The target is a DUF5666 domain-containing protein from an Actinomycetes bacterium.

Target sequence: MRGHEMGMGIHGEHVTAAPGGGYQTIATQRGEVTDVNDSSIAVKSEDGFTRTYSVDDNTLVNAGNQGIADVKKGDQVHVKAIVKDGKAAAVQVNDGTQVGRIHDRWMPPPPAPGTGTGTPPN

Starting minibinder: HRRRFRERYERFSEERKESISDLAILIQVMFNGGFEDYPPEEAEFLREYMEEFGERNKDDPKVVRLYERLRERGGDFITADEFYEAMDEYLSGD

Co-folded model of the target and the binder:
């Protein structure tokens, strides 16, 4: 199984059933944030593909305190968007750079000096 | 719902805020699915974290309810408003 076999592509579009009936086009992309503001995010993948997504109050962007405001240029992100009339509106933006930071706090590399480490969750 | 979540969140200690933020970020990543694209160590960490959190708290009704709400969205995206409502409900007993 190669090509599309895993659904694990760097980016793509596919059509799926919409929750309320009918169909919707879903776009996915992983890549680096090249530009971001309170209404849009631009992402560039490792193969050079670039796409800009609209962001609004319904977009789930990082579950932190401020959503899109916590996303920074240079972050590695995964985006899921609905495409309509050629326009991509982000429905989810996951900031994998923050996952890496949390991982390092929880599972630090073997200590050379033995200083403090991250606190495990309760 | 984001405002209500934020108001409750801001009243916690800085240590608790960090824990809550970490949990919320990891839950969001889990709901997007496909974290097999992450570096293998991070994907393993996410899997273990969510399994341990669920198992450790399996008898806490608020955690059970949180997982039930979030699992019901499998296959569909969850909106920011829905996510923050679930998180605010989870935190309401703290």
């Amino acid at each position: 199984m190669r090509g599309h076999e895993m659904g694990m592509g760097i980016h793509g579009e596919h059509v799926t059933a919409a929750p309320g009936g009918g169909y919707q086009t879903i776009a996915t992309q992983r890549g680096e944030v090249t530009d971001v503001n309170d209404s849009s995010i631009a992402v560039k993948s490792e193969d050079g593909f670039t796409r800009t997504y609209s962001v609004d109050d319904n977009t789930l962007v990082n579950a932190g305190n401020q959503g899109i405001a916590d996303v920074k240029k240079g972050d590695q992100v995964h985006v899921k968007a609905i495409v309509k009339d050629g326009k991509a509106a982000a429905v989810q933006v996951n900031d994998g750079t923050q996952v890496g930071r949390i991982h390092d706090r929880w599972m630090p590399p073997p200590p050379a000096p033995g200083t403090g480490t991250g606190t495990p969750p309760n | 719902h984001r405002r209500r979540f934020r108001e409750r969140y801001e009243r916690f200690s800085e240590e608790r805020k960090e824990s809550i933020s970490d949990l919320a970020i990891l839950i969001q990543v889990m709901f997007n699915g496909g974290f097999e694209d992450y570096p293998p160590e991070e994907a393993e960490f996410l899997r273990e974290y969510m399994e341990e959190f669920g198992e450790r708290n399996k008898d806490d009704p608020k955690v059970v309810r949180l997982y039930e709400r979030l699992r019901e969205r499998g296959g569909d995206f969850i909106t920011a408003d829905e996510f923050y409502e679930a998180m605010d409900e989870y935190l309401s007993g703290d």

All structures and effects on binding described here were computed, and none was measured.

The first candidate was A24H+I25N+F77L+A80R. Binder A24 grazed target A63, I25 rested on target Q98 and I102, F77 on I82 and V91, and A80 on N58 and L60. It was a far poorer predicted binder, with no reliable placement on the target. Polar side chains may have suited these largely nonpolar contacts badly.

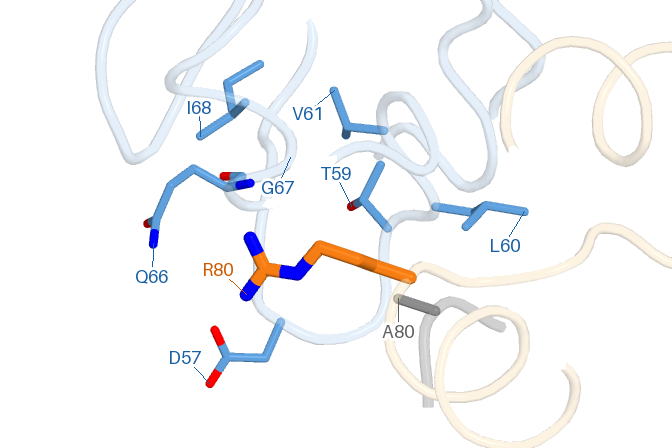
A80R overlaid on the earlier pose near target T59, L60 and Q66, with the old side chain gray, the new one orange and target residues blue. Dashes in these pictures mark polar contacts in a single prediction; some don't hold up in repeat predictions, and the text doesn't count them.

Next came E41D+E42M+Y49E+R56Y. In the binder's third helix, E41 brushed target H103, E42 met target V99 and H103, Y49 lay against W106, and R56 had no lasting partner. The set was expected to reduce affinity and gave no dependable complex. A carboxylate was probably a poor substitute for the ring beside target W106.

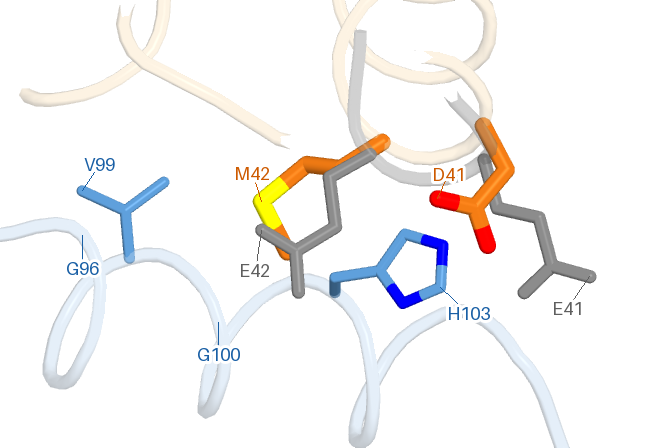
E42M and E41D near target V99 and H103.

In E10K+N32H+G34F+Y84F, binder N32 had touched target Q92 and N94, Y84 had skimmed target A63 and G64, and E10 and G34 had been free. Predicted affinity fell. The binding mode was too uncertain to reveal a cause.

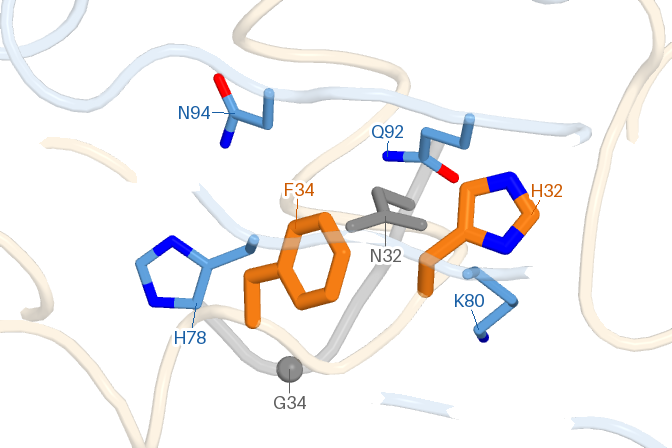
N32H and G34F near target H78, K80, Q92 and N94.

D22M+Y49V replaced an aspartate that touched target I102 and formed a salt bridge with R105, along with the tyrosine against target W106. This was a poorer predicted binder. Binder M22 still met I102 but could not pair with R105, V49 hardly reached W106, and Q28 lost hydrogen bonds to the target backbone as the binder moved. Both charge and reach may have mattered.

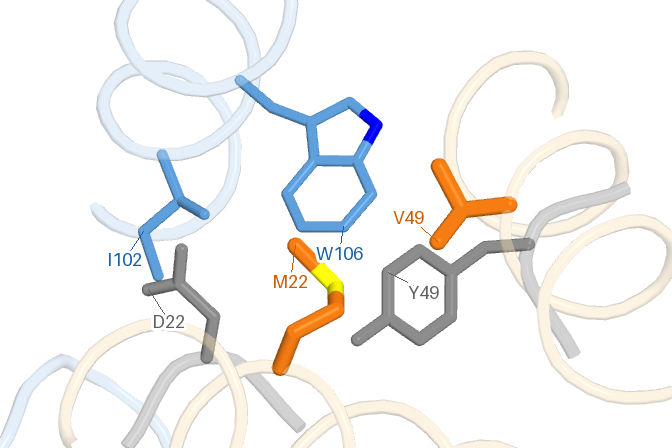
D22M and Y49V near target I102 and W106, with the old binder overlaid on the new pose.

E18Y+A24I+D37E altered binder E18 and D37, salt-bridged to target R105 and R30 respectively, and A24, at the edge of target A63. The mutations were expected to reduce affinity sharply. No credible complex emerged, although losing the acid opposite R105 was a plausible contributor.

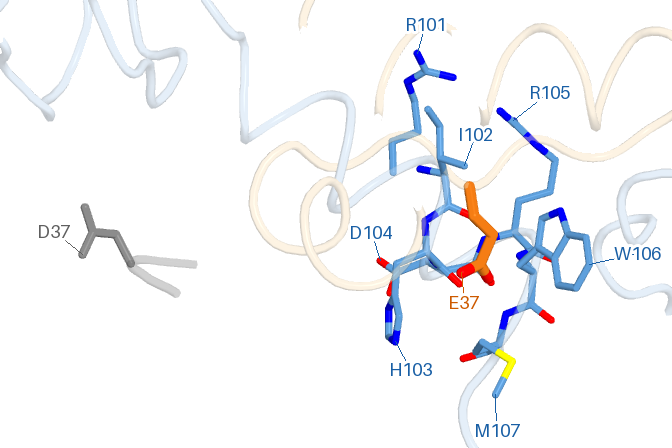
D37E overlaid on the earlier pose, with target R101 through M107 drawn.

Q28W+I78F followed. Binder Q28 hydrogen-bonded to target N94 and the backbone of L60, A63 and V93, while I78 only grazed target Q92. Predicted binding was far weaker, and the binder could not be placed reliably. A bulky indole probably could not reproduce the amide's hydrogen bonds.

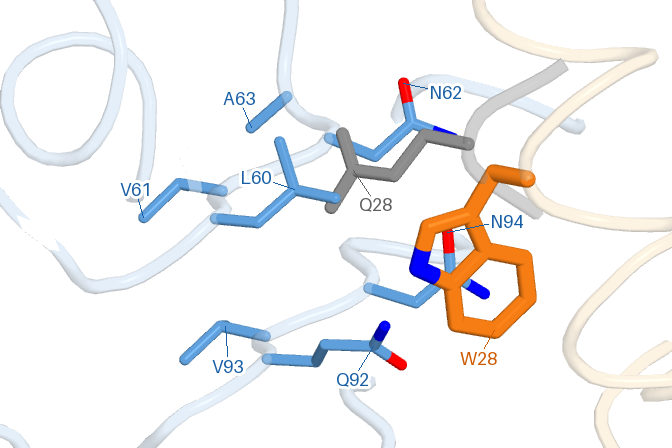
Q28W among target L60, A63, V93 and N94.

S19F+F77L changed binder S19, which had no steady partner, and the loop phenylalanine on target I82 and V91. The pair was expected to enhance affinity and became the best design so far. F19 made no lasting contact, but in an adjusted pose L77 reached target I26 and K80 as well as I82 and V91. Leucine seemed to fit these strands well, suggesting that its companions had spoiled the first candidate.

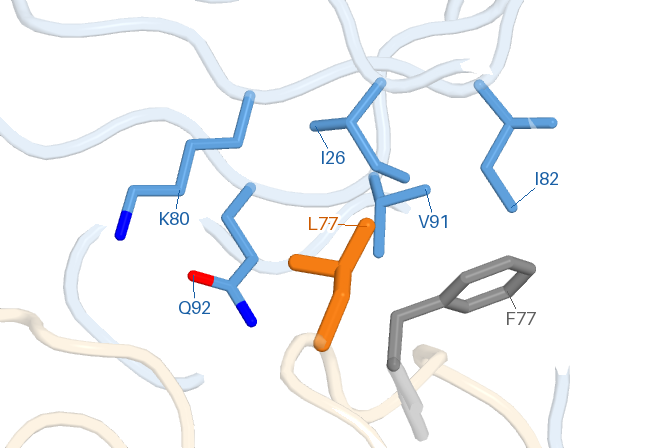
F77L among target I26, K80, I82 and V91.

On this new background came R2S+E15G+D37G+I78F. Binder R2 hydrogen-bonded to target N58 and Q66, D37 bonded to target K80 and N94, E15 was free, and I78 skimmed L60, V91 and Q92. The result was a poorer predicted binder. F78 engaged target L60 and Q92, but this apparently did not repay the polar contacts lost at S2 and G37.

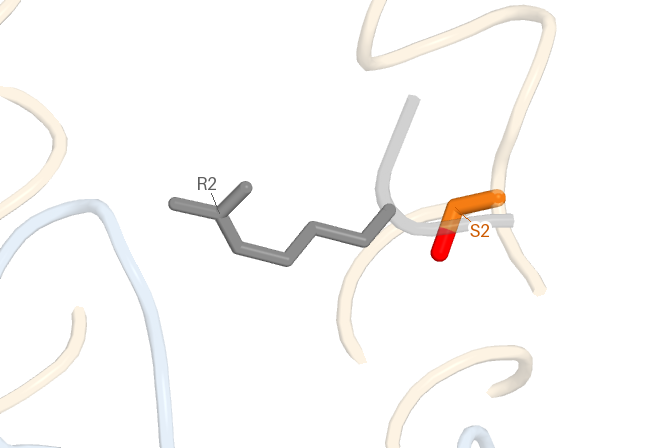
R2S, with the old binder overlaid on the new pose and no target residue close enough to draw.

E15D+F45L+Y84N changed the free E15 and two binder aromatics: F45, against target V99, I102, H103 and W106, and Y84, against target N58 and L60. Expected affinity declined. L45 retained only H103 and W106, and N84 lost touch altogether, so the smaller side chains probably covered too little surface.

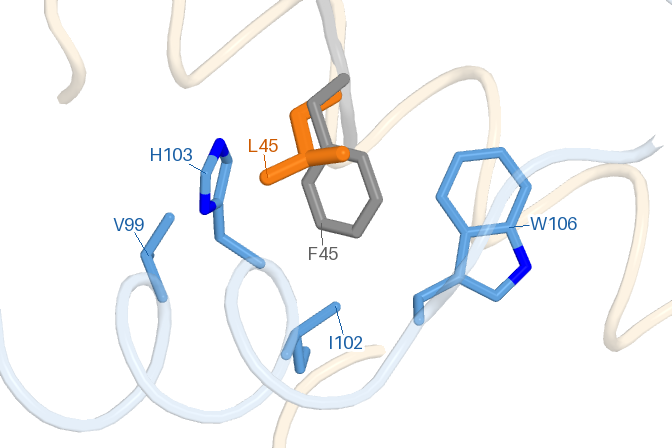
F45L beside target V99, I102, H103 and W106.

R56E+R71E reversed two binder charges, with R56 brushing target T117 and G118 and R71 lacking a partner. These mutations were expected to reduce affinity. Neither glutamate engaged the target, and binder R2 lost its bond to target Q66 as the pose changed. The local contacts did not explain why.

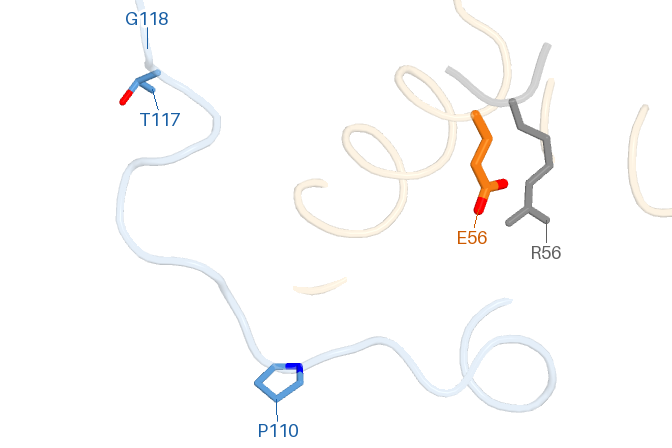
R56E near target P110, T117 and G118.

In F5Y+G34S+E36D, the original binder residues made only glancing contact with target G64, K80 and H78, respectively. This was a better predicted binder, and all three mutations were carried forward. Y5 still grazed target G64, S34 was free, and D36 brushed M8. Binder Y84 gained a hydrogen bond to the backbone of target N58, so the benefit may have been indirect.

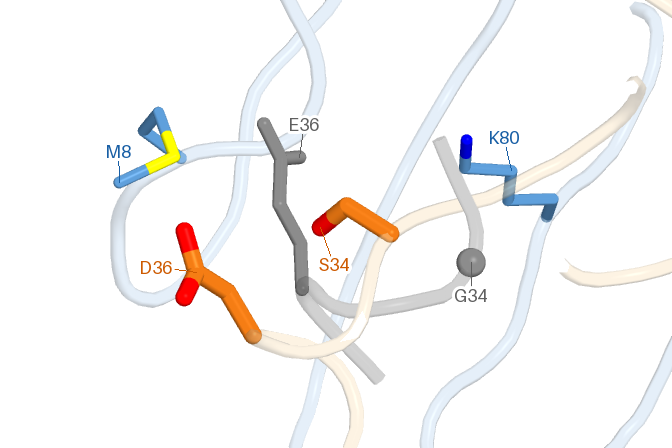
E36D and G34S near target M8 and K80.

Y49M+E52R replaced a tyrosine that touched target I102 and W106 and hydrogen-bonded to R105, plus a glutamate bordering W106. Predicted affinity dropped. Binder M49 kept only W106, R52 made no contact, and R2 lost its bonds to target N58 and Q66. Methionine seemed unable to supply the tyrosine's combination of ring and hydroxyl.

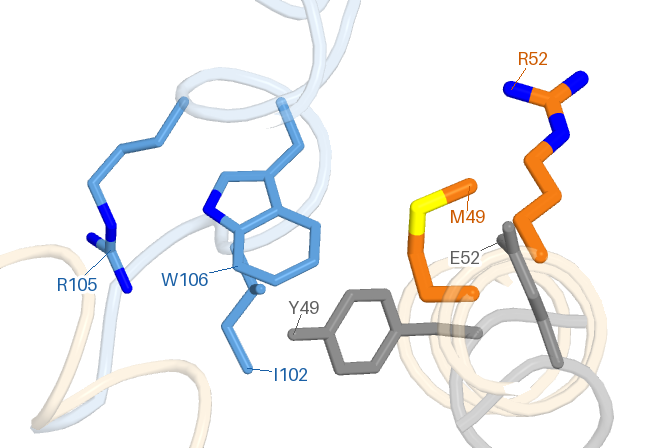
Y49M and E52R near target I102, R105 and W106.

R2A+D36E+E48R+L77I came next. Binder R2 bonded to target N58 and Q66, D36 and E48 grazed target M8 and W106 respectively, and L77 sat among I26, K80, I82 and V91. It was a much poorer predicted binder. A2 and R48 had no partners, E36 brushed target G9, and I77 lost I82. Removing the arginine anchor and moving the leucine's branch point may both have been costly.

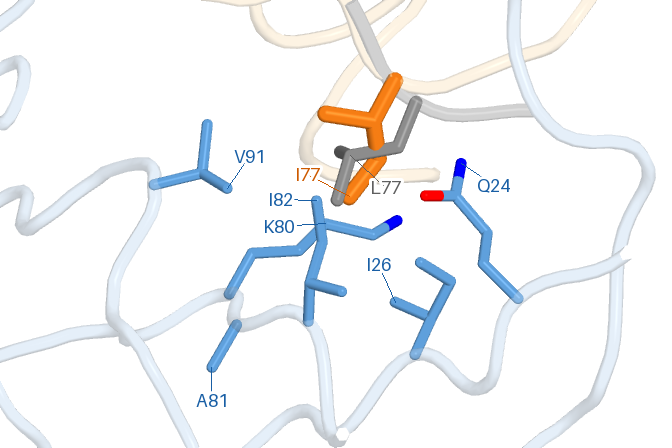
L77I among target I26, K80, I82 and V91.

F45M+Y49Q+L77I+F83P altered binder F45 and Y49 on the target helix around I102, L77 on the target strands, and F83 on target L60. A large loss of affinity was expected, and no trustworthy complex formed. Three aromatic rings disappeared together, and proline may also have distorted the binder's final helix.

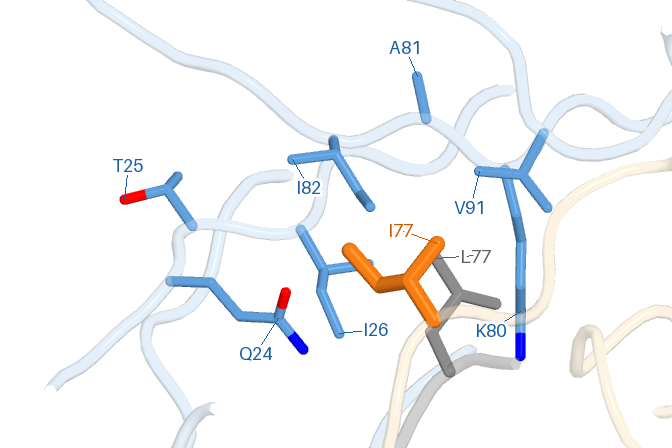
L77I overlaid on the earlier pose near target I26, K80, I82 and V91.

R2W+F45H changed the arginine bonded to target N58 and Q66 and the phenylalanine covering target V99, I102, H103 and W106. Predicted binding weakened greatly. Binder W2 merely skimmed target G64 and Q66, while H45 left the helix and grazed T119. Ring shape alone apparently replaced neither arginine's hydrogen bonding nor phenylalanine's hydrophobicity.

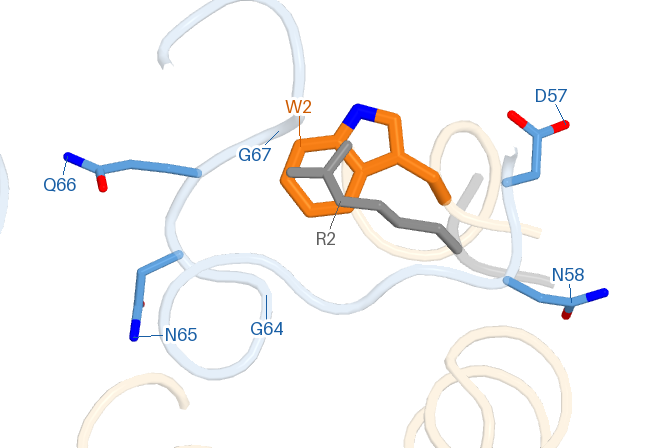
R2W near target N58, G64 and Q66.

In I25F+F53M+R56E+D76G, binder I25 had touched target A63 and Q98, D76 had touched target T16, and F53 and R56 had been free. The combination was expected to enhance affinity and became the best design so far. F25 lay on target Q98 and V99, G76 brushed A17, P19 and Q24, and M53 and E56 remained free. Binder R2, D22 and E52 gained contacts with target G64, Q98 and W106, respectively. The larger ring may have seated the binder better, though no mutation was tested alone.

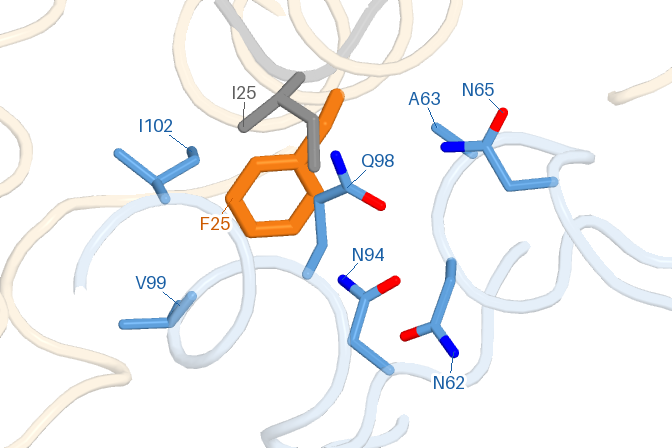
I25F near target A63, Q98 and V99.

R2Y+R6Y+E48D+Y49L was built on that design. Both binder arginines hydrogen-bonded to the backbone of target G64, with R2 also holding N58 and Q66; E48 met target W106 and P108, and Y49 met I102 and W106. This was a far poorer predicted binder. The arginines' bonds vanished, D48 lost contact, and L49 kept only W106, probably loosening two separate patches at once.

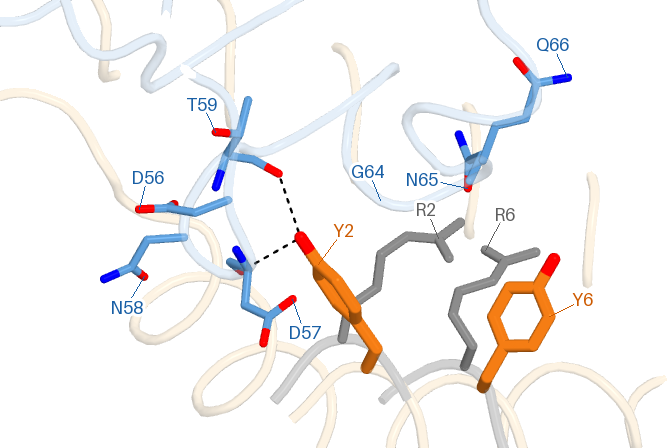
R2Y and R6Y near target N58, G64, N65 and Q66.

P40F+R73D+Y84F changed the unpartnered binder P40, R73 at the edge of target P19, and Y84, which lay on target N58, L60 and G64 and bonded to the N58 backbone. Expected affinity fell steeply. F40 and D73 were free, F84 only grazed target G64 and N65, and binder R2 traded its hydrogen bonds for one to target D57. The tyrosine hydroxyl may have helped hold this region in register.

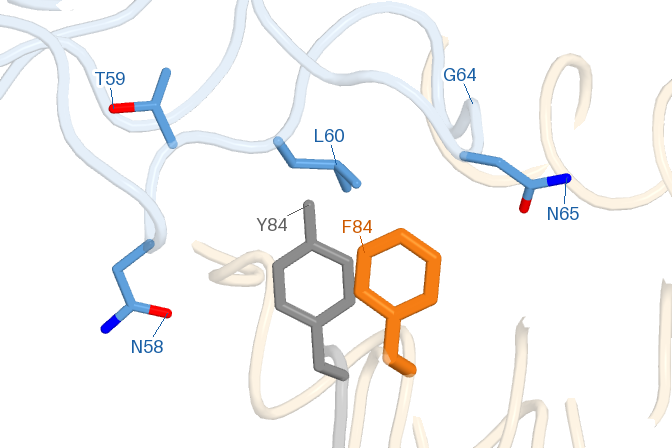
Y84F near target N58, L60, G64 and N65.

In G76H+T79E+F83V, binder G76 had brushed target A17, P19 and Q24, T79 had skimmed target V91, and F83 had covered L60 and A63. The mutations were expected to reduce affinity considerably. H76 met target P19 and E79 grazed L60, but V83 lost A63, and binder L77 lost its backbone bond to target Q24. Crowding in the loop and thinner packing at position 83 were plausible causes.

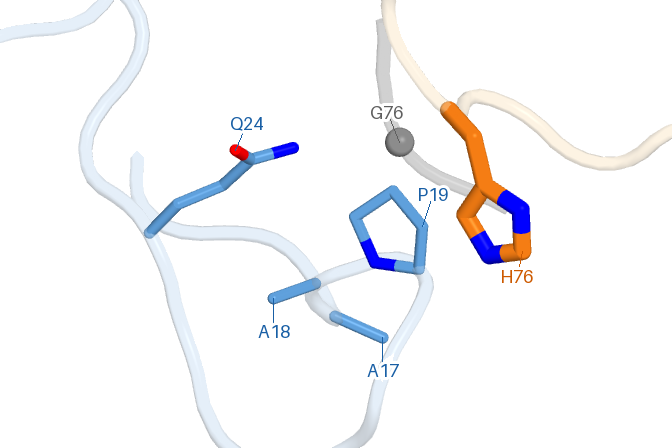
G76H near target A17, P19 and Q24.

The best design overall carried F5Y+S19F+I25F+G34S+E36D+F53M+R56E+D76G+F77L. It was a far better predicted binder than the starting design, with a confidently modelled interface.

Final sequence: HRRRYRERYERFSEERKEFISDLAFLIQVMFNGSFDDYPPEEAEFLREYMEEMGEENKDDPKVVRLYERLRERGGGLITADEFYEAMDEYLSGD

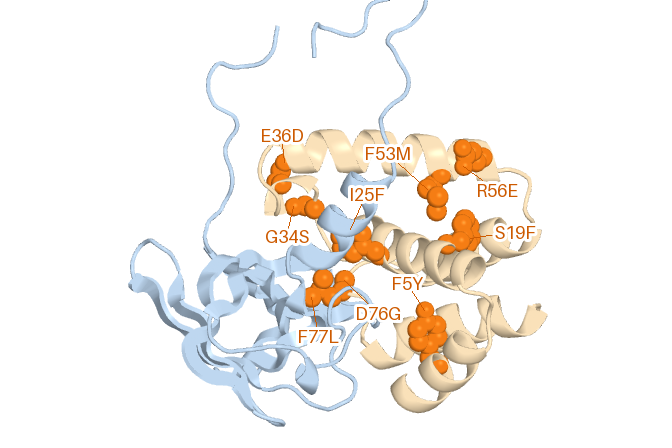
The final complex, with the target pale blue, the binder pale orange and the mutated side chains as orange spheres.

The predictions favored a binder that held several target patches together. Along the target helix and W106, they favored aromatic side chains at binder positions 25, 45 and 49, with acidic E18 and D22 facing target R105. On the strands around target I26, K80 and V91, leucine suited binder position 77. The target loop from N58 to Q66 called for hydrogen bonds from binder R2, R6, S21, Q28 and Y84, with F83 covering target L60 and A63. Binder Q28 and N32 also supplied amides for target N94 and Q92.

The changes to avoid, by these predictions, were replacing binder R2, putting bulk at Q28, removing the acids opposite target R105, trading the interface aromatics for aliphatic or more polar residues, and deleting the hydroxyl of Y84. Because every candidate combined mutations, these preferences remained inferences, firmest at binder positions 2, 45, 49 and 84, where different replacements repeatedly accompanied weaker predicted binding.